# Reviewing a nanobody interface on an anti-sigma factor antagonist

The site on this anti-sigma factor antagonist from Phycisphaerales posed a problem of mixed chemistry. Its helices presented alanine, valine, isoleucine, leucine and methionine alongside serines, a glutamate and a glutamine, with an arginine in an adjoining loop. A binder had to cover the greasy surface without stranding polar groups away from water.

The target sequence: MSNAPTITALPDGVLIAIAGDIDYSCTTALRGSIREELDKKPQRMIIDLQNVPYMDSSGVAVLVEALQAQTKGKRKLAVCCLQDKVKGIFEIARLDMVFKIFNSVDEAKEA

The starting nanobody, a VHH of 113 residues: EVQLVESGGGVVQPGGSLRLSCVASRIDFSDSIMAWYRQTPGNQRDWLATIFNEGVTAYADSVKGRFTVSRDNAKNTVYLQMNSLRPEDTALYYCRDSTNGYWGQGTLVTVSS

Co-folded model of the target and the binder:
């Protein structure tokens, strides 16, 4: 349950790497951390989920909120490195239709 | 038994509006991801909108800006407000409990001049 995301500056934005399960027990803290980065109005935000084996609907809601904030400001958001269980909840909710999803951080940076 | 009952369909002219309702029973509604789909004859059901149990929403490009999904957890009800309707919106509209895989029976919307 290490839930503080790793924040890495990019030339044009920010990379947020999350580790561990994302569920109700940690989403308040995660939302706060992401909000701090959204308030900086980065031209793009990349959310790296390679170390996230599970996510429930509360975690998905945090990601959708980040997408909405970036879209409102005409800024970009990408998600990458979905593990199988997380990919499942994205597909059930049809988030594959609204997020830009990449298989690697490098691919997300080149979009 | 689990039931999802859609209502509010009807006939409307292009440019008009309709509000669909879906009342759920015998599900844990406040914990369910709810969605709206539509289907024309001979085609697969098309996803339109999703609303999460926390109230966050997502929309298909074809309806974004024209349709709004909302929920009232106290009434076990999800709504679809449809504005600026077009003839191509004519379809059978389905409510879905996406978390548990349940479907409603559908309500027909016809948009014709």
């Amino acid at each position: 349950m290490s839930n503080a995301p790793t924040i890495t500056a990019l030339p044009d934005g920010v990379l947020i790497a999350i580790a561990g399960d994302i569920d109700y027990s940690c989403t308040t803290a995660l939302r706060g951390s992401i909000r701090e980065e959204l308030d900086k109005k980065p031209q793009r935000m990349i959310i790296d989920l390679q170390n996230v084996p599970y996510m429930d609907s509360s975690g998905v809601a945090v990601l959708v909120e980040a997408l909405q904030a970036q879209t409102k400001g005409k800024r970009k958001l990408a998600v990458c490195c979905l593990q199988d269980k997380v990919k499942g909840i994205f597909e059930i909710a049809r988030l594959d239709m609204v997020f830009k999803i990449f298989n690697s951080v490098d691919e997300a940076k080149e979009a | 038994e689990v039931q999802l009952v859609e209502s509010g369909g009807g006939v409307v002219q292009p440019g008009g509006s309709l509000r669909l309702s879906c009342v759920a029973s015998r599900i844990d509604f406040s914990d369910s991801i709810m969605a709206w789909y539509r289907q024309t004859p001979g085609n697969q059901r098309d996803w339109l909108a999703t609303i999460f149990n926390e109230g966050v929403t997502a929309y298909a490009d074809s309806v974004k800006g024209r349709f709004t999904v909302s929920r009232d957890n106290a009434k076990n009800t999800v709504y679809l407000q449809m504005n600026s309707l077009r003839p191509e919106d004519t379809a059978l509209y389905y409510c879905r409990d996406s978390t548990n895989g349940y479907w409603g029976q559908g309500t027909l919307v016809t948009v014709s001049s």

All structures and effects on binding here were computed, so they are plausible estimates and not measurements. Residues are numbered sequentially along each chain, not by an antibody scheme. Each variant was made from, and compared with, the best design up to that point, called the parent.

## 1. N53P

According to the prediction, the N53P variant bound far better than the starting design, and it became the parent. In CDR2, N53 had hydrogen-bonded to target S57. Proline only grazed that serine, but neighbouring binder E54 gained packing against target S58. Proline restricts the backbone, so it may have held the loop in a shape suited to the site.

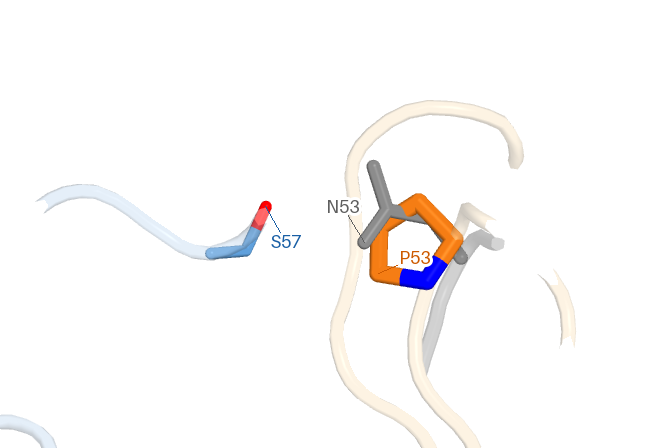
N53P beside target S57, with the old side chain in gray, the new one in orange and the target in blue. The close-ups each come from a single predicted structure, whose polar contacts are dashed; the text counts only contacts that most of the models share.

## 2. I33L and E54N

The variant with I33L and E54N seemed, as modelled, to bind less strongly than the parent and was dropped. In CDR1, position 33 exchanged target S57 and I89 for A93. In CDR2, the shorter N54 lost glutamate's packing and hydrogen bond with target S58 and found no lasting partner. Either swap could have been responsible.

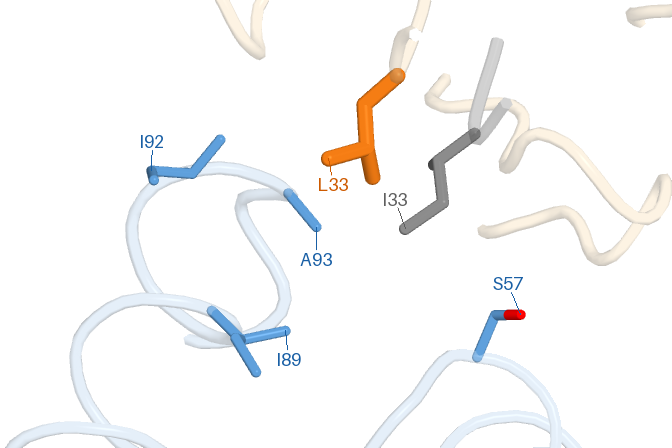
I33L among target S57, I89, I92 and A93.

## 3. D31G and F52V

When D31G and F52V were introduced, the predicted complex was tighter, and both were carried forward. CDR1 position 31 had no stable contact before or after. In CDR2, F52 had rested on target V60, V64, A93 and L95, whereas valine only skimmed S57, V60 and A61. However, binder E54 gained packing on target S57 and A61, and binder S98 on target I92. Removing the ring perhaps let its neighbours settle closer, though neither swap was tested alone.

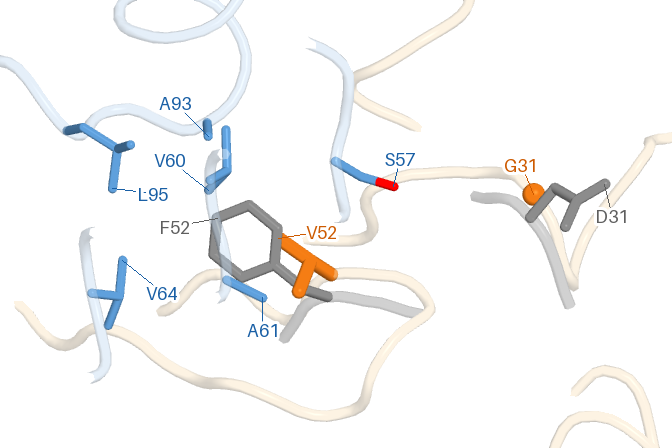
F52V and D31G, with target S57, V60, A61, V64, A93 and L95.

## 4. T99S

The model suggested that T99S left affinity about where it was, so the parent stayed. Both side chains at this CDR3 position merely brushed target I92, and threonine's extra methyl apparently contributed little.

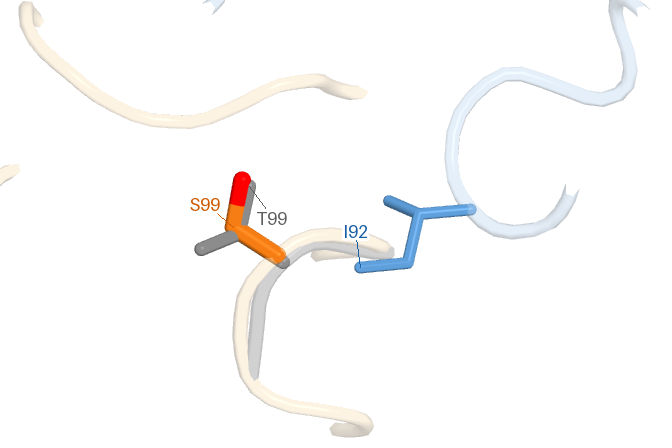
T99S next to target I92.

## 5. E54D and V56S

The variant with E54D and V56S was predicted to be a far weaker binder than the parent and was discarded. Binder E54 had hydrogen-bonded to target S57 and the S58 backbone, while binder V56 lay against target A61, V64 and E65. The variant could not be placed reliably. Shorter reach at 54, lost hydrophobic surface at 56, or both might explain the fall.

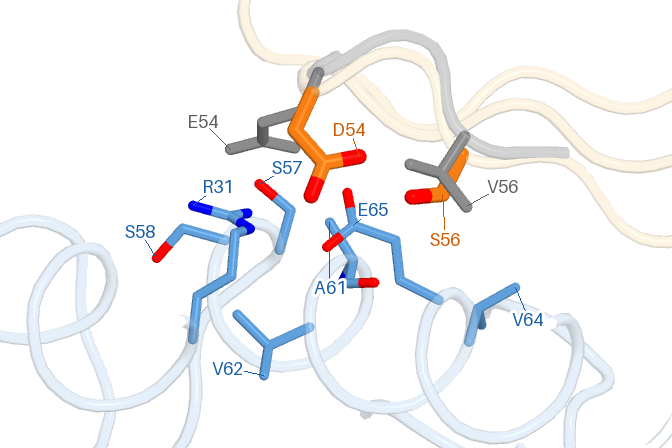
E54D and V56S laid onto the parent's pose, near target residues including S57, S58, A61, V64 and E65.

## 6. V56L

Under V56L, computed binding was far worse, and valine stayed. No dependable bound arrangement emerged. Leucine is hydrophobic too, but it is longer and branches farther from the backbone, so the surface formed by target A61, V64 and E65 probably called for valine's compact shape.

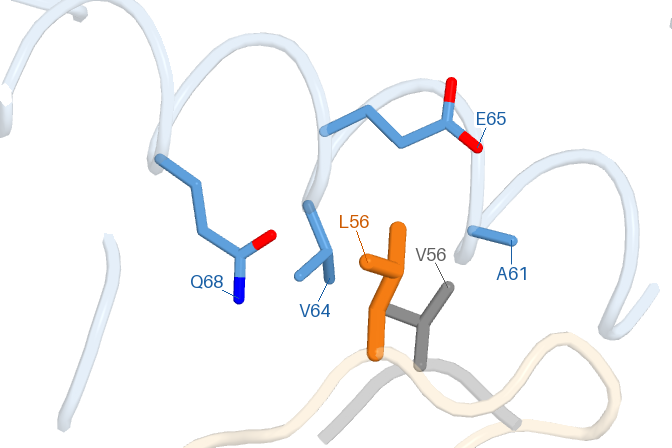
V56L with target A61, V64, E65 and Q68.

## 7. T57A

The prediction had the T57A variant binding better than the parent, which it replaced. This CDR2 residue hydrogen-bonded to target Q68 through its backbone, so alanine kept the bond. Binder V52 now settled against target V60, while binder E54 lost its packing on target A61. Threonine's side chain was evidently dispensable, but these small shifts did not clearly explain the gain.

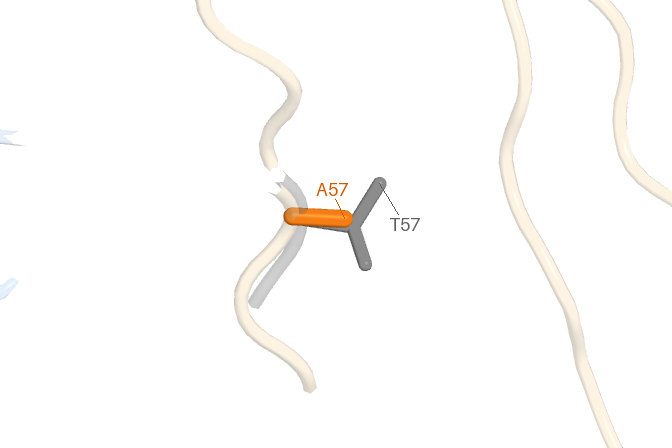
T57A, with no target residue near enough to be drawn.

## 8. E54L

In the model, the E54L variant appeared to bind far less strongly than the parent, and it was set aside. Glutamate had both packed against and hydrogen-bonded to target S57 and S58. With leucine, the binder's placement was uncertain. A hydrocarbon side chain cannot accept hydrogen bonds, which likely made it a poor partner for these serines.

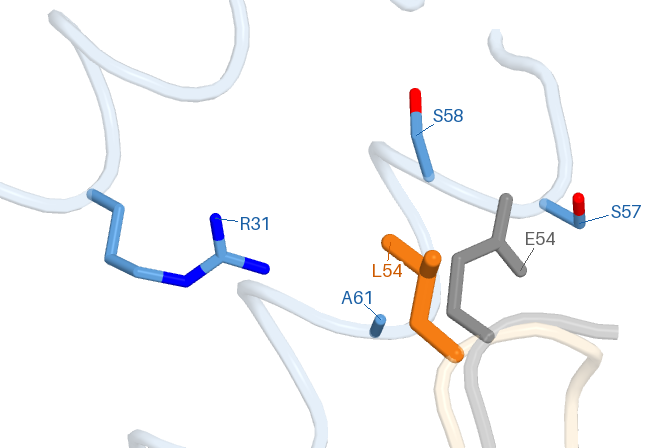
E54L with target R31, S57, S58 and A61.

## 9. S98R and T99V

With S98R and T99V in CDR3, the modelled complex was far weaker, and neither swap was kept. Binder R98 retained serine's packing on target I92 and added hydrogen bonds to the backbone of target E91 and I92, but brought its positive charge near target R94. Binder V99, like threonine, hardly met I92. Elsewhere, binder I33 lost target I89 and A93, and binder E54 lost its bond to target S58. Repulsion and disturbed packing plausibly outweighed the new bonds, although the swaps were not separated.

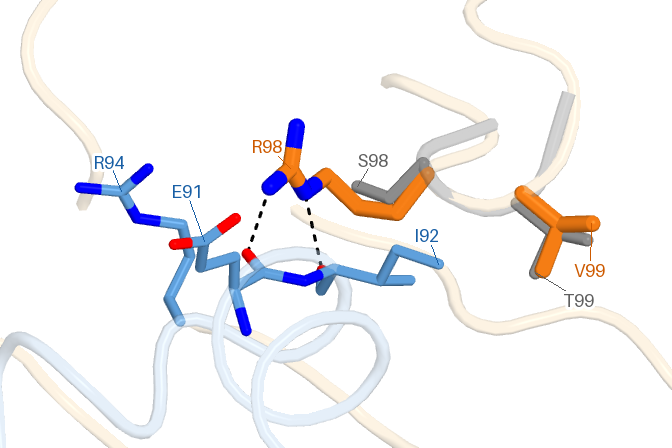
S98R and T99V beside target E91, I92 and R94.

## 10. V56S and A57T

Under V56S and A57T, predicted binding was far worse, leaving the parent in place. Binder S56 still touched target A61 and formed a hydrogen bond to E65, but lost valine's packing on V64 and E65. Position 57 kept its backbone bond to target Q68. Restoring threonine undid an earlier gain, yet the larger loss here suggested that serine was costly too.

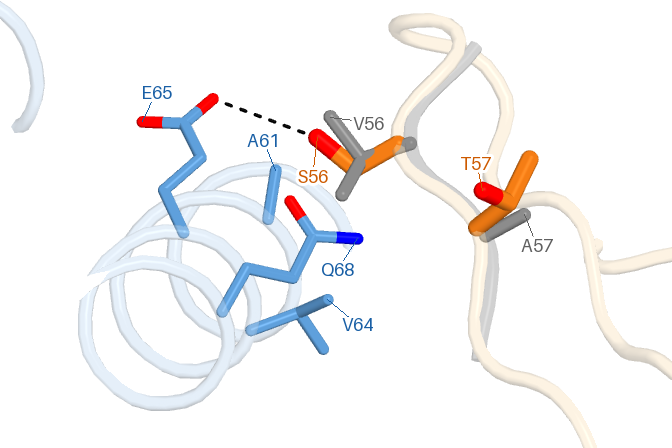
V56S and A57T with target A61, V64, E65 and Q68.

## 11. E54D and A57T

According to the prediction, the variant with E54D and A57T bound far worse than the parent, and it went no further. It yielded no trustworthy pose. The return to threonine probably explained only part of the drop. Aspartate keeps glutamate's charge but is one methylene shorter, and may have fallen short of target S57 and S58.

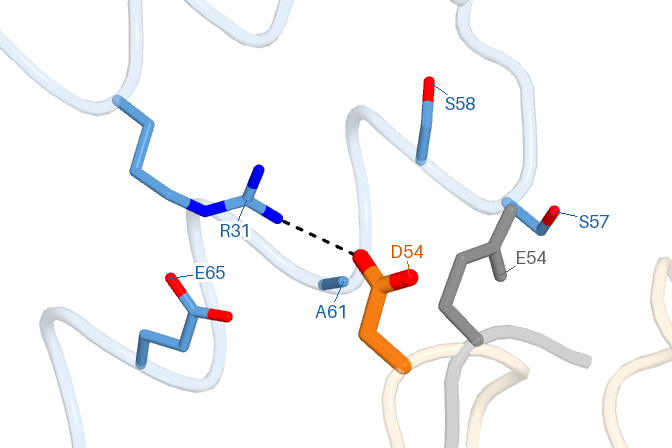
E54D with target R31, S57, S58, A61 and E65.

## 12. I33N

The I33N variant seemed in the computation to bind far less strongly than the parent, so isoleucine remained. Binder I33 had covered target I89, I92 and A93, and no convincing complex was found with asparagine. An amide facing that nonpolar patch would presumably give up water and get little in return.

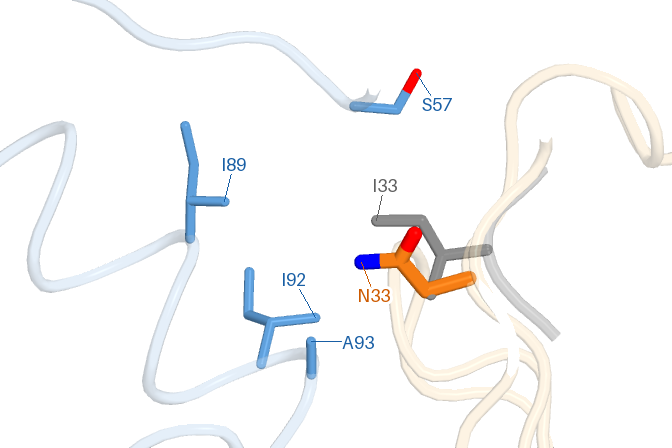
I33N among target S57, I89, I92 and A93.

## 13. I33N and A57F

When I33N and A57F were introduced together, the predicted complex was far weaker, and both were rejected. The binding geometry was again unresolved. Since I33N alone had done similar damage, the result said little about phenylalanine at binder position 57, except that it did not rescue the variant.

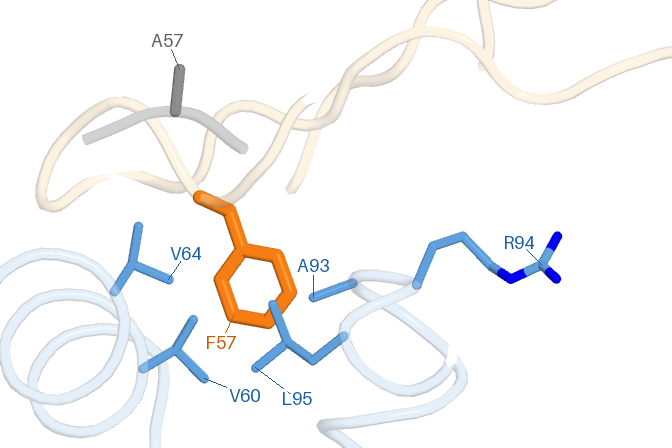
A57F laid onto the parent's pose, with target V60, V64, A93, R94 and L95.

## 14. G31N

The model suggested that G31N left affinity essentially unchanged, and the parent kept glycine. Neither residue engaged the target consistently, which fitted a tolerant position outside the interface. Binder V52 picked up packing on target A61 without evident benefit.

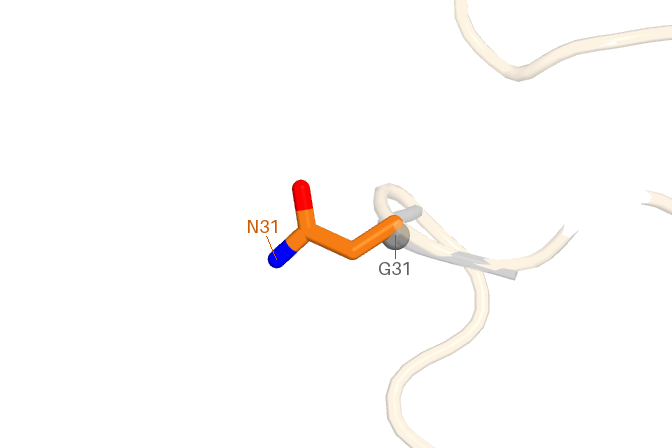
G31N, with no target residue within drawing distance.

## 15. P53S

The P53S variant was computed to be a far weaker binder than the parent and was not retained. Proline by now sat against target S57, whereas serine only grazed A61. The binder backbone gained hydrogen bonds from G31 to target S57 and from G55 to target Q68. However, binder E54 lost its hold on S57, and binder I33 lost target I89. This rearrangement supported the idea that proline organized CDR2.

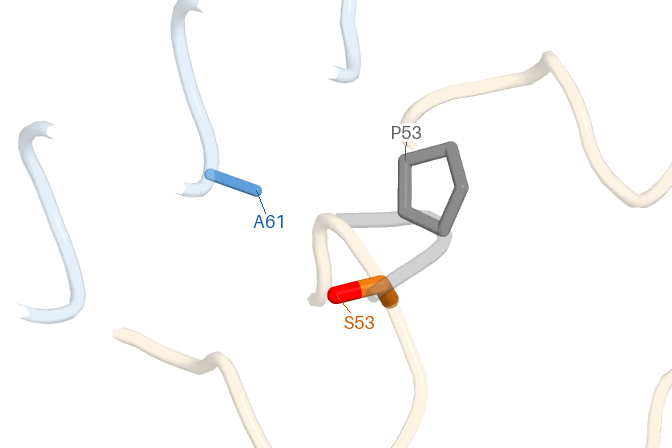
P53S near target A61, with the parent laid onto the new pose.

## 16. T50V and V52Q

Under T50V and V52Q, modelled binding was far worse, and the parent stood. In CDR2, T50 had touched target A93 and hydrogen-bonded to its backbone, while binder V52 met target V60. The variant had no reliable placement. Losing the hydroxyl at 50 or bringing a longer, polar side chain to V60 could each have hurt.

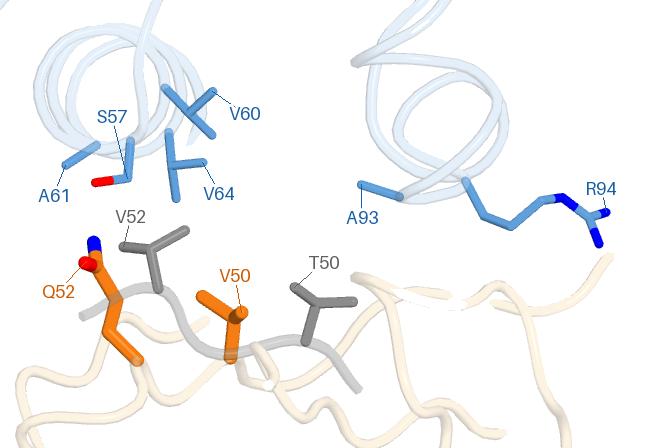
V52Q and T50V with target S57, V60, A61, V64, A93 and R94.

## 17. V56T

The prediction had the V56T variant binding far worse than the parent, so it was dropped. Threonine kept the packing on target A61 and V64 but replaced that on E65 with a hydrogen bond. Binder E54 also lost its bond to the target S58 backbone. Because threonine nearly matches valine in shape, the likely cost was partly burying a hydroxyl where a methyl had been.

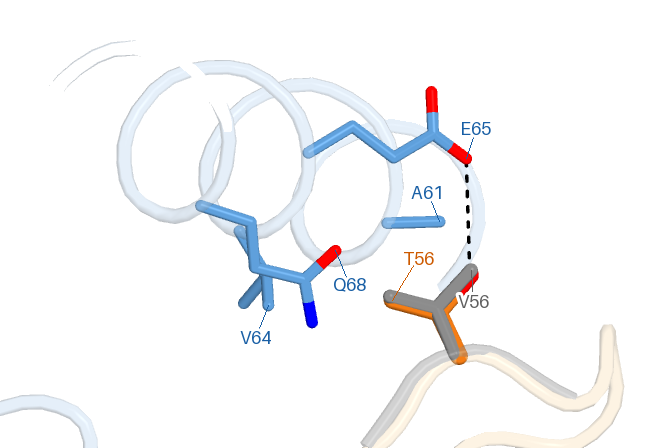
V56T with target A61, V64, E65 and Q68.

## 18. E54Q

The E54Q variant appeared, as modelled, to bind about as strongly as the parent and did not replace it. Glutamine kept the hydrogen bond to target S57 and the packing on S57 and S58, and reached A61, while losing the bond to the S58 backbone. Length and a hydrogen-bonding tip therefore seemed to matter more than charge.

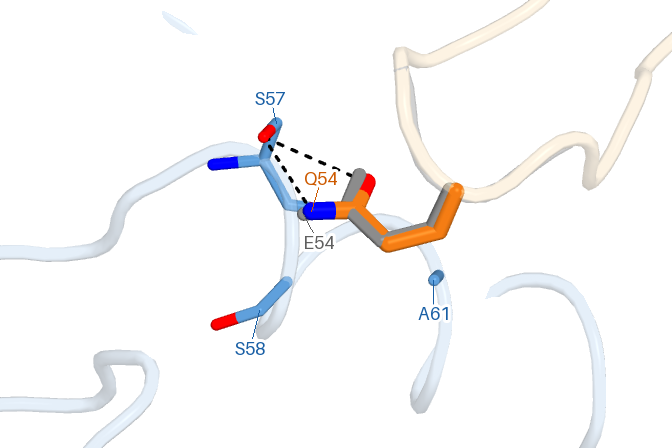
E54Q beside target S57, S58 and A61.

## 19. T50I

When T50I was introduced, the computed complex was far weaker, and threonine stayed. Isoleucine gave up target A93 and its backbone hydrogen bond for V64 and V98, and the binder shifted. Binder I33, Y37 and V52 gained target V60, M97 and A61 respectively, but I33 left target I89 and A93, and framework W47 left target R94. The small, hydrogen-bonding threonine had probably helped fix the binder's position.

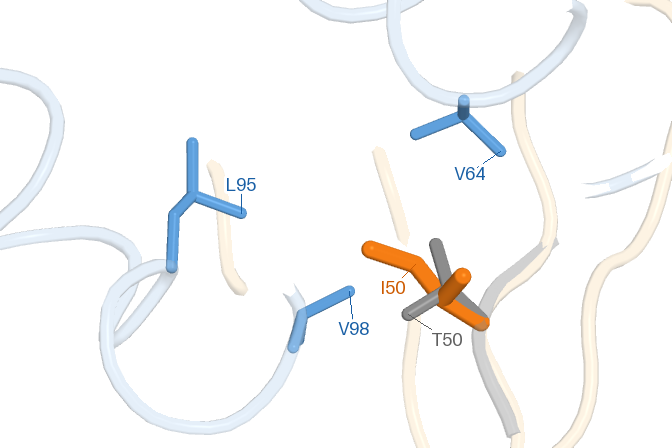
T50I with target V64, L95 and V98, the parent laid onto the new pose.

## The resulting design and what the target wants

The best design was variant 7, carrying D31G, F52V, N53P and T57A. It was predicted to bind far better than the start, with a confidently modelled interface.

Its sequence: EVQLVESGGGVVQPGGSLRLSCVASRIDFSGSIMAWYRQTPGNQRDWLATIVPEGVAAYADSVKGRFTVSRDNAKNTVYLQMNSLRPEDTALYYCRDSTNGYWGQGTLVTVSS

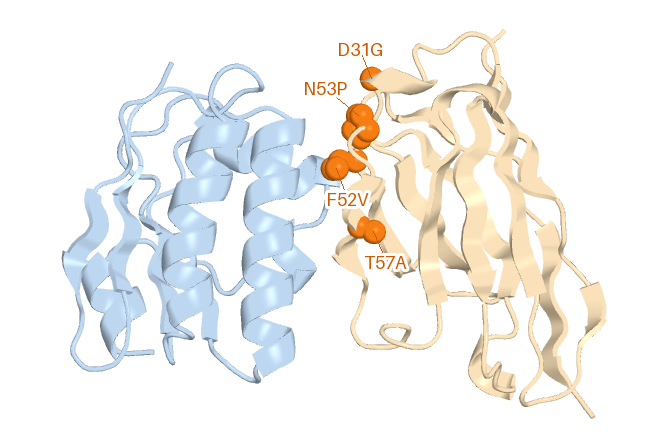
The whole final complex, with the target in pale blue, the binder in pale orange and side chains that differ from the start as orange spheres.

The predictions favored an interface centred on CDR2, with closely fitted hydrophobic side chains: binder I33 on target I89, I92 and A93, and binder V56 on target A61, V64 and E65. Binder V52 on target V60 and framework W47 on target R94, M97 and V98 extended that surface, though V52 was never tested alone and W47 was never varied.

They also favored threonine at binder position 50 for its bond to the target A93 backbone, proline at 53, and glutamate or glutamine at 54 to reach target S57. Alanine suited binder position 57, where the backbone bonded to target Q68. Positions 31 and 99 tolerated the modest swaps tried alone.

The predictions argued against asparagine at binder position 33, a larger or polar residue at 56, a shorter or nonpolar one at 54, a bulky hydrophobe at 50 and, more tentatively, positive charge at 98 near target R94. New hydrogen bonds repeatedly failed to compensate in variants that lost existing packing.